Side-chain recognition between a minibinder and a YecA family protein

The surface that the minibinder covers on its target, a YecA family protein from Methylococcaceae, is largely helical and strongly acidic. Aspartates and glutamates surround a strip of aliphatic and tyrosine side chains, with an acidic loop at one end. The 63-residue binder lays a long first helix along this strip and a shorter second helix beside it.

Target sequence: MIYQTIDQTLREQGAEVTAAEAHGIATGMLCVDVRASQSNWLDELFGEGSAASGGNVVLGDLFEQTRSLLTDDDYTFDLMLPDVDEENLSEAVEAMRDWCQGFLFGIGFSQSSSNWTGDVGEIVKDIVEITKLEAISDDDDSEEGQEAFAEIQEYLRVAVQLIRTELSGSISRTTH

Starting binder: RRRRLGRGSPAYRLRQLVDERRPTVERILRRMAVQQIERRAARGEPPEVSPDLLYLLRFFFPR

Predicted starting complex, target first:
Amino acid sequence: MIYQTIDQTLREQGAEVTAAEAHGIATGMLCVDVRASQSNWLDELFGEGSAASGGNVVLGDLFEQTRSLLTDDDYTFDLMLPDVDEENLSEAVEAMRDWCQGFLFGIGFSQSSSNWTGDVGEIVKDIVEITKLEAISDDDDSEEGQEAFAEIQEYLRVAVQLIRTELSGSISRTTH
Amino acid sequence: RRRRLGRGSPAYRLRQLVDERRPTVERILRRMAVQQIERRAARGEPPEVSPDLLYLLRFFFPR
Repeated sequence: MIYQTIDQTLREQGAEVTAAEAHGIATGMLCVDVRASQSNWLDELFGEGSAASGGNVVLGDLFEQTRSLLTDDDYTFDLMLPDVDEENLSEAVEAMRDWCQGFLFGIGFSQSSSNWTGDVGEIVKDIVEITKLEAISDDDDSEEGQEAFAEIQEYLRVAVQLIRTELSGSISRTTH
Repeated sequence: RRRRLGRGSPAYRLRQLVDERRPTVERILRRMAVQQIERRAARGEPPEVSPDLLYLLRFFFPR
């Protein structure tokens, strides 16, 4: 599946992030600046001047697809997370935490947390709370837990679109 | 019927977050739908909500 392919590619090339975290970083960077470059993203994943920055078609395609989906008017963007059917719930929730950590990094949360107000601020606070979730035990892998996971995944999908819209209208970087 | 989800469990907390944000989600989705319809009409396209946005509306607000 696509998640495992991206995750394996990252691991084989020496990254210490999961596919979820890598996609979260890309999404956050592109929400702040639609013109963010894939080379900057790859530098965050592998370190500056890494060999991967010069030749990974699969990761480059992921970044450009993410840019395209975030900017289309049909709202087709979705998070890079494993399917619950393919992994147990605990692993899926861990990936969601990873995605949220990457997203917060990508938007620059730690650099300007006092700038997160209104609906964006409430959503960012929720994303922070997701990163603090404890590991789910196998006893919590239930139909109710799977439903809650699905609901949060769809919430994050909506949240990303709000954040992108608000940041593109509120934060302006101009050069002369 | 009694699930063993403790009130501090991650699954319980996830459900709480969604429930607390449902009014905000409704407001966002309504605005997205209006914007999509307006943009399509401005392009001379049918003023309809896309399948993905319709899915999100039905997911959060089934009737």

All structures and outcomes here are computed, and experiments might show different effects on binding. Each mutant is made from and compared with the reference, meaning the best design so far, which at first is the starting binder.

The first mutant combines R15->Y and M32->V, both in the long helix. Binder R15 forms salt bridges with target E147 and E151 and a hydrogen bond to the E144 backbone, while M32 rests against target Y75 and Q161. The mutant underperforms in silico. Y15 touches E144 and A148 and hydrogen-bonds to E147, and V32 meets Y75 and L162. Lost charge pairing may be the cost, although the smaller side chain at 32 could also contribute.

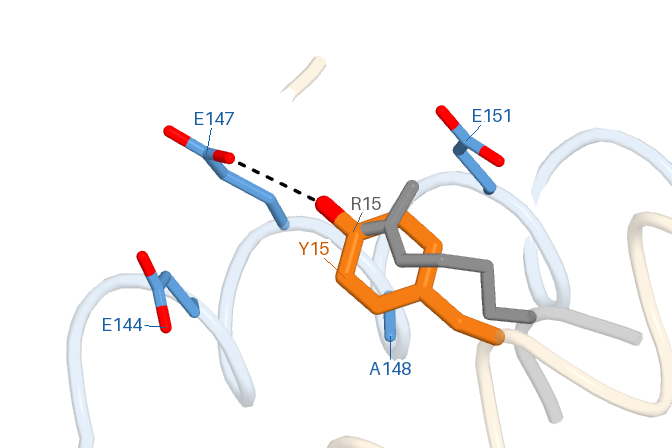
R15->Y near target E144, E147, A148 and E151, with the old side chain in gray, the new one in orange and target residues in blue. Throughout, dashed lines are the polar contacts of just the one model drawn; some don't hold up in repeat predictions, and the text doesn't count them.

The next mutant carries L14->Y, R27->N and I28->K. Binder L14 lies against target L133 and I152, R27 pairs with D119, and I28 covers V158 and L162. Predicted affinity decreases sharply. No reliable bound structure emerges, so the cause is uncertain, but a lysine charge would be poorly suited to the nonpolar patch beneath position 28.

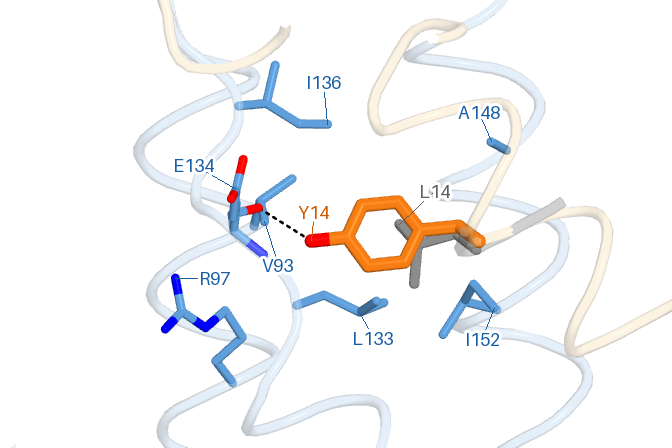
L14->Y with target L133, I136, A148 and I152.

P10->A and M32->F are tried together. P10, at the start of the long helix, contacts target L133, E134 and I136, and M32 contacts Y75 and Q161. The pair is predicted to improve binding, and this mutant becomes the reference. A10 retains only L133, whereas F32 keeps the methionine's partners and adds L162. The ring plausibly fills this site better, though the effect of removing the proline cannot be separated out.

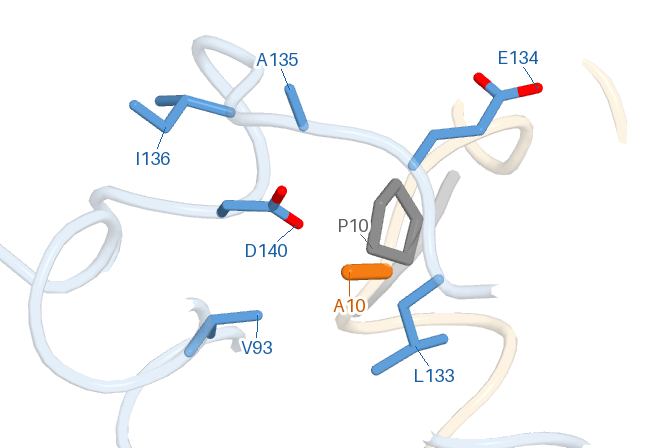
P10->A with target L133, E134, I136 and D140.

R21->E, V25->Y and F32->N alter the middle of the long helix. R21 forms a salt bridge with target D126 and, like V25, leans on Y155; F32 covers Y75, Q161 and L162. The combination is predicted to destabilize the complex greatly, and its bound geometry cannot be assigned with confidence. A carboxylate facing D126 and the loss of the phenyl ring are both plausible liabilities.

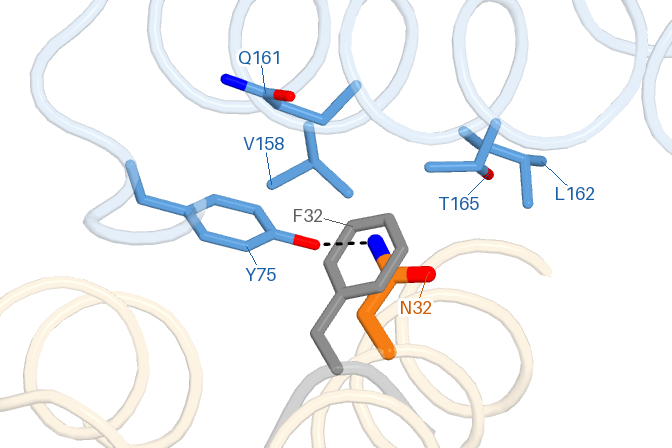
F32->N with target Y75, V158, Q161 and L162.

R39->N replaces an arginine that pairs with D73 in the target's acidic loop. Predicted affinity is essentially unchanged, and the reference stays. N39 only grazes D73, suggesting that this salt bridge is dispensable, perhaps because other binder arginines also face the loop.

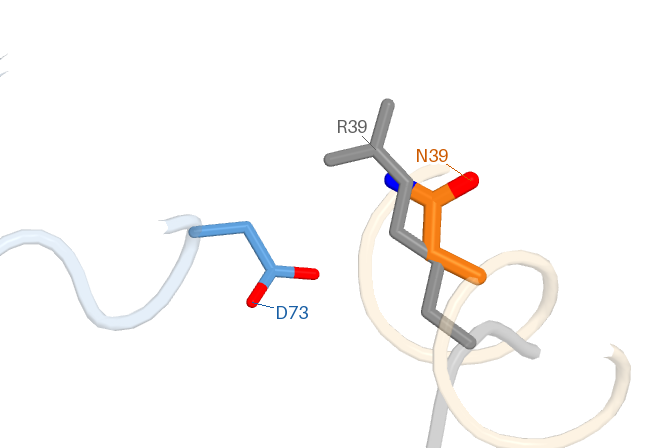
R39->N with target D73.

R21->W changes only the arginine that engages target D126 and Y155. This mutant underperforms by a wide margin in silico. W21 hydrogen-bonds to D126 and touches I130, I152 and Y155, but the salt bridge is gone, and binder A10 and L14 lose contact with target L133. The added nonpolar contact apparently cannot repay the lost charge and the disturbed packing nearby.

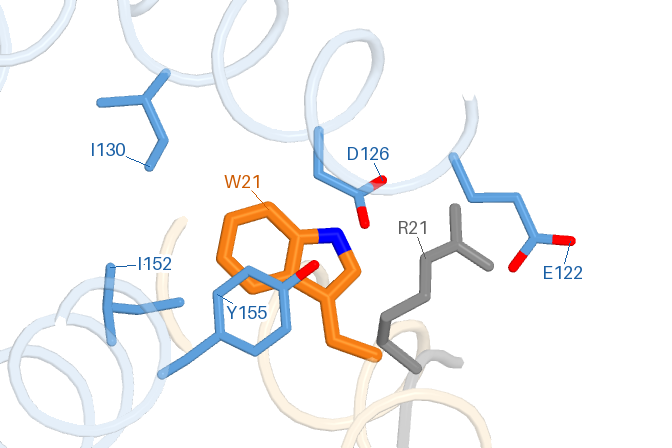
R21->W with target D126, I130, I152 and Y155.

In Q36->R, the original glutamine hydrogen-bonds to the backbone of target D73 and lies against Y75. The replacement is predicted to impair binding. R36 preserves these interactions and adds a salt bridge to D74, but binder R39 and R40 lose theirs to D73 and D74. The extra arginine seems to compete with its neighbors for the same carboxylates.

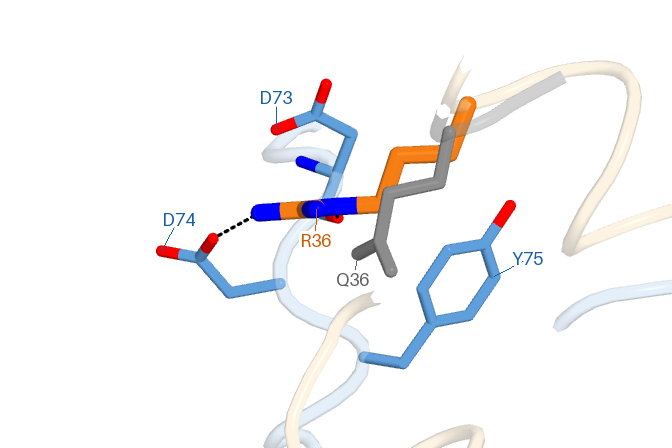
Q36->R with target D73, D74 and Y75.

Another mutant joins A11->K, R21->H and I28->L. A11 sits at the fringe of target D140, G145 and A148, R21 pairs with D126, and I28 contacts V158 and L162. Computed affinity falls steeply. There is no trustworthy pose to inspect, but a mostly neutral histidine would be a poor substitute in the D126 salt bridge, and the other replacements may add to the loss.

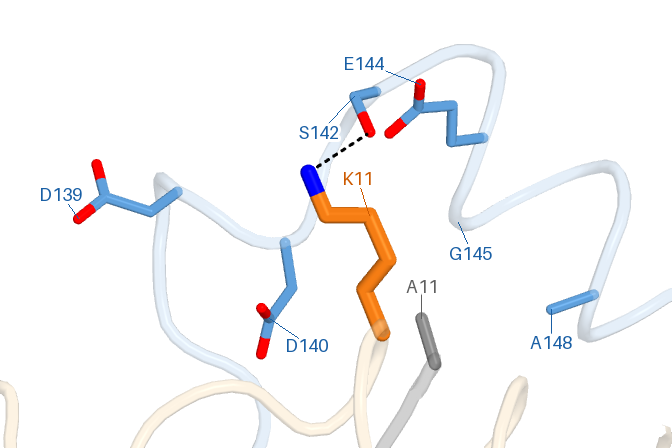
A11->K with target D140, E144, G145 and A148.

L14->G and F32->Y affect separate nonpolar sites, with target L133 and I152 beneath L14, and Y75, Q161 and L162 beneath F32. The modelled complex is strongly destabilized. G14 scarcely reaches I152, while Y32 stays against Y75 and Q161 and hydrogen-bonds to the backbone of Q161 and L162. Glycine is a likely culprit because it removes packing and favors helices poorly, but the tyrosine is not tested alone.

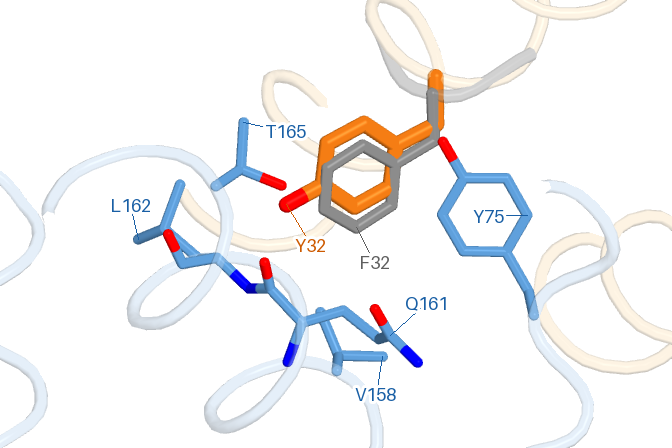
F32->Y with target Y75, Q161, L162 and T165.

R21->V comes with L56->Y. R21 engages target D126 and Y155, and L56, in the short helix, rests on E154 and V158. A large decrease in predicted affinity follows. V21 still touches D126 and Y155 but cannot form a salt bridge; Y56 keeps the leucine's partners and hydrogen-bonds to target R157. The missing charge at 21 could account for the result, leaving the effect of Y56 unresolved.

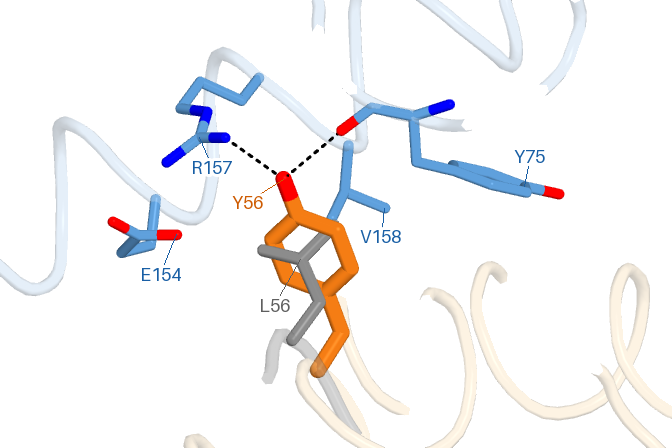
L56->Y with target Y75, E154, R157 and V158.

R31->H exchanges a long-helix arginine that forms a salt bridge with target E166. The mutant performs about as well in silico as the reference, which is retained. H31 has no persistent partner on the target, so this ion pair appears to contribute little.

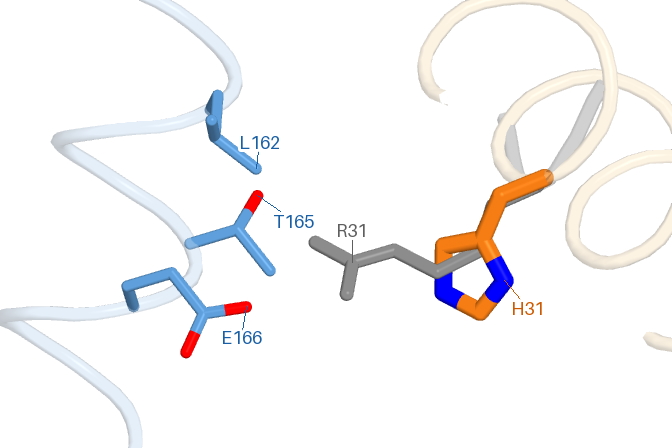
R31->H with target L162, T165 and E166.

R21->Y puts a phenol in place of the arginine beside target D126 and Y155. It is predicted to impair binding severely. Y21 touches both residues and hydrogen-bonds to the D126 backbone, while binder A10 loses target L133 and binder L17 loses D126. As with tryptophan, neutral contacts do not seem to replace a positive charge here.

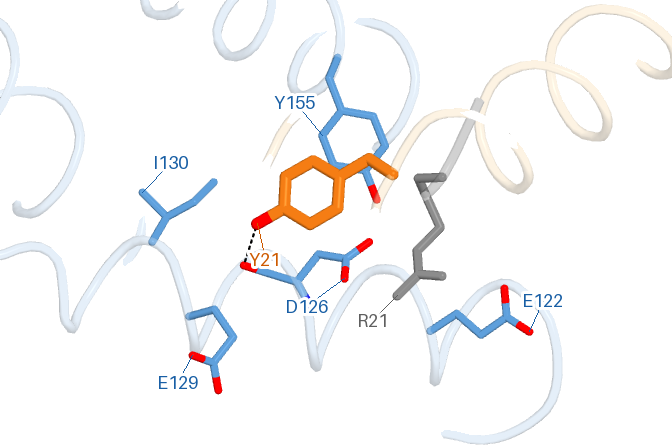
R21->Y with target E122, D126, I130 and Y155.

I28->Y, Q36->F and L53->T are introduced together. I28 covers target V158 and L162, Q36 bonds to the D73 backbone, and both Q36 and the short helix's L53 touch Y75. The mutant greatly underperforms in silico. Y28 hydrogen-bonds to D119 and E166 but leaves V158, F36 loses the backbone bond, and T53 hardly meets Y75. Binder F32 also loses target L162, so the damage may be spread across this end of the interface.

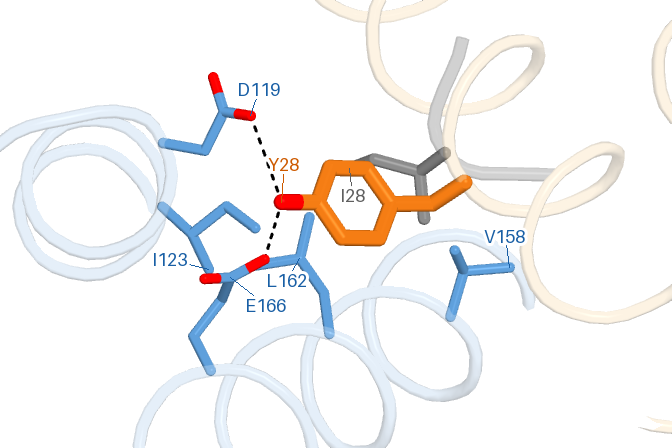
I28->Y with target D119, V158, L162 and E166.

Q35->L and F59->M change one residue in each helix. Q35 only brushes target Y75, whereas F59 spans A150, E151 and E154. Predicted affinity decreases. L35 makes no lasting contact and M59 retains only E154, which points tentatively to the loss of the broad aromatic face.

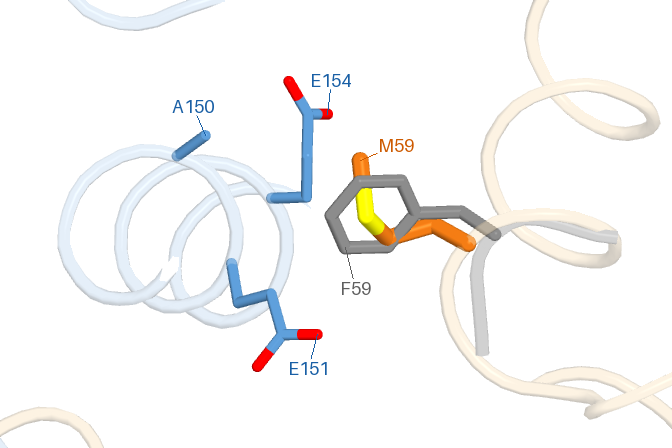
F59->M with target A150, E151 and E154.

Q36->I and R43->Q both face target D73, whose backbone accepts a hydrogen bond from Q36 and whose carboxylate pairs with R43. Together they are predicted to destabilize the complex greatly. I36 keeps the glutamine's contact with Y75, but neither new residue holds D73. Releasing this part of the loop is the likely cost, with each replacement's share unknown.

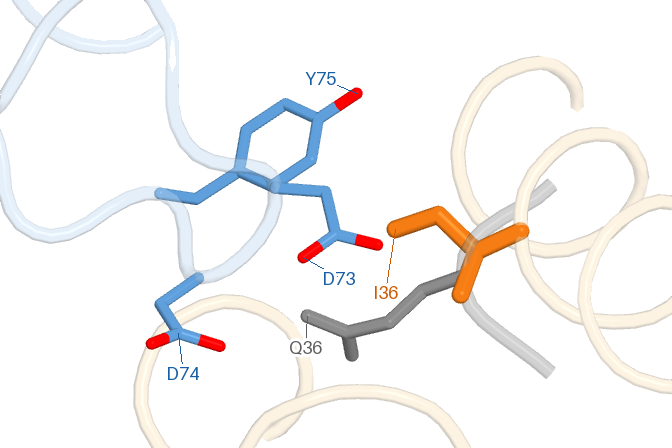
Q36->I with target D73, D74 and Y75.

L17->I substitutes an isomer for a long-helix leucine that touches target D126, I152 and Y155. Predicted affinity increases, and I17 joins A10 and F32 in the reference. The isoleucine keeps D126 and I152 and trades Y155 for E129, while binder R15 gains contact with target A148. Branching nearer the backbone may fit better, although these modest shifts do not clearly explain the gain.

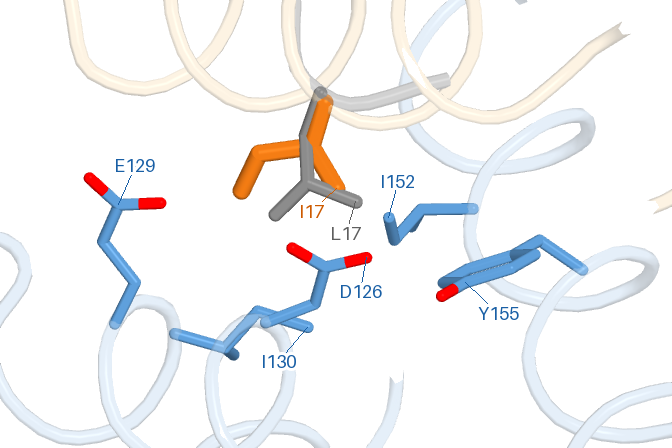
L17->I with target D126, E129, I152 and Y155.

R4->H is paired with A41->V. R4, in the binder's N-terminal loop, touches target E144, and A41, in the long helix, has no regular partner. Predicted binding is about the same, and neither replacement is kept. Neither H4 nor V41 settles against the target, consistent with both positions being peripheral.

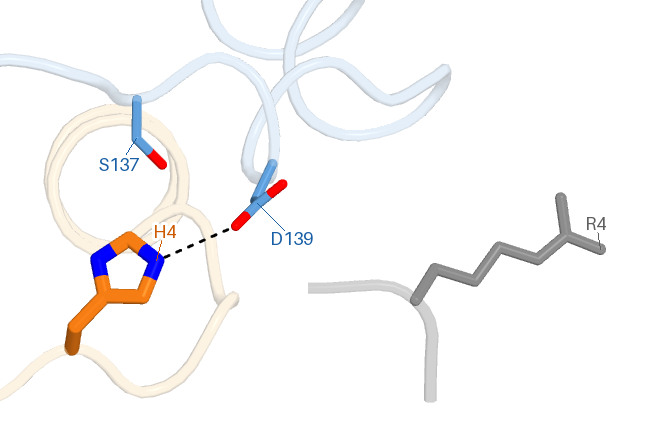
R4->H with target S137 and D139, the old binder superimposed on the new pose.

V18->A, T24->L and Q36->N are spread along the long helix. V18 contacts target E151 and I152, T24 skims D119 and E122, and Q36 engages Y75 and the D73 backbone. The mutant outperforms the reference in silico, and all three replacements are carried forward. A18 keeps the valine's partners, L24 rests on D119, and N36 preserves the glutamine's interactions while adding a hydrogen bond to D74. Binder L14 also gains target A148 and F149, although the salt bridges from R15 to E147 and from R43 to D73 are lost. A smaller residue at 18 may let the helix settle, and the shorter amide may suit the loop, but no replacement can be credited alone.

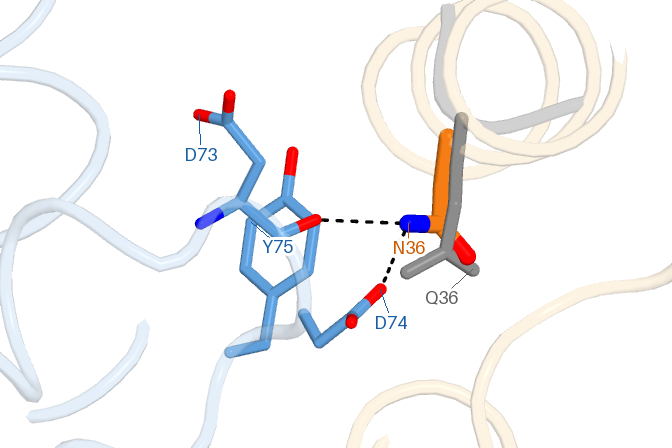
Q36->N with target D73, D74 and Y75.

A11->T enlarges an alanine that touches target D140 and hydrogen-bonds to it through the binder backbone. Predicted affinity holds roughly level, so the reference keeps A11. T11 contacts E144 and G145 instead, and binder L14 loses target A148 and F149, in what may be an even exchange.

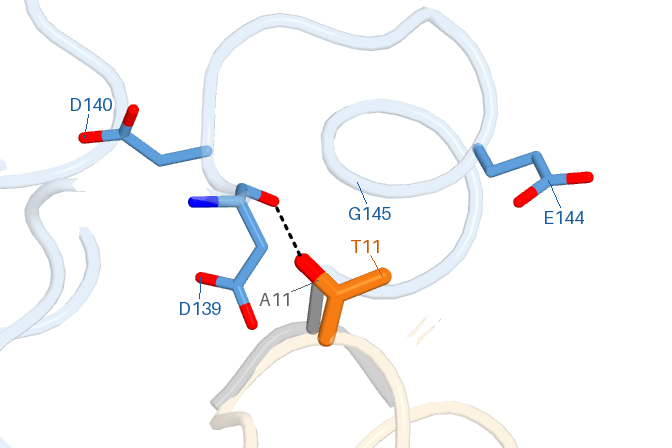
A11->T with target D139, D140, E144 and G145.

The best design overall carries P10->A, L17->I, V18->A, T24->L, M32->F and Q36->N. It far outperforms the starting binder in silico, and its interface is predicted with confidence.

Final binder: RRRRLGRGSAAYRLRQIADERRPLVERILRRFAVQNIERRAARGEPPEVSPDLLYLLRFFFPR

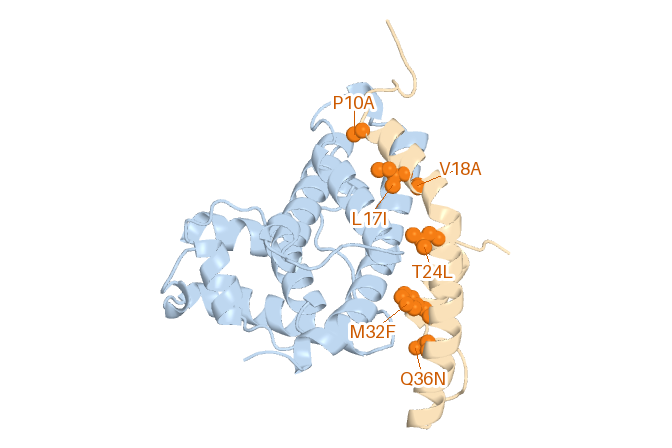
The whole final complex, with the target in pale blue, the binder in pale orange and side chains that differ from the start as orange spheres.

On this target, the predictions favor a nonpolar helical face with a few precisely placed polar groups. Binder L14, I17 and A18 gather around target I152, V25 and I28 cover the stretch formed by Y155, V158 and L162, and F32 lies among Y75, Q161 and L162. The short helix adds L53, L56 and F59 against target Y75, V158 and E154. Isoleucine is favored over leucine at 17 on its own, whereas the evidence for the other nonpolar residues, including A10 and L24, comes from combined replacements.

Among polar positions, the clearest predicted preference is for arginine at 21, paired with target D126 and, in the final design, E122. Position 36 does best with a neutral amide that can hydrogen-bond to the acidic loop. The arginines at 4, 31 and 39 appear replaceable, and adding one at 36 is unfavorable, so the placement of charge seems to matter more than its amount. The predictions argue against trading R21 for an aromatic ring and, less directly, against glycine or tyrosine at 14, departures from isoleucine at 28, small or polar residues at 32, and hydrophobic side chains at 36.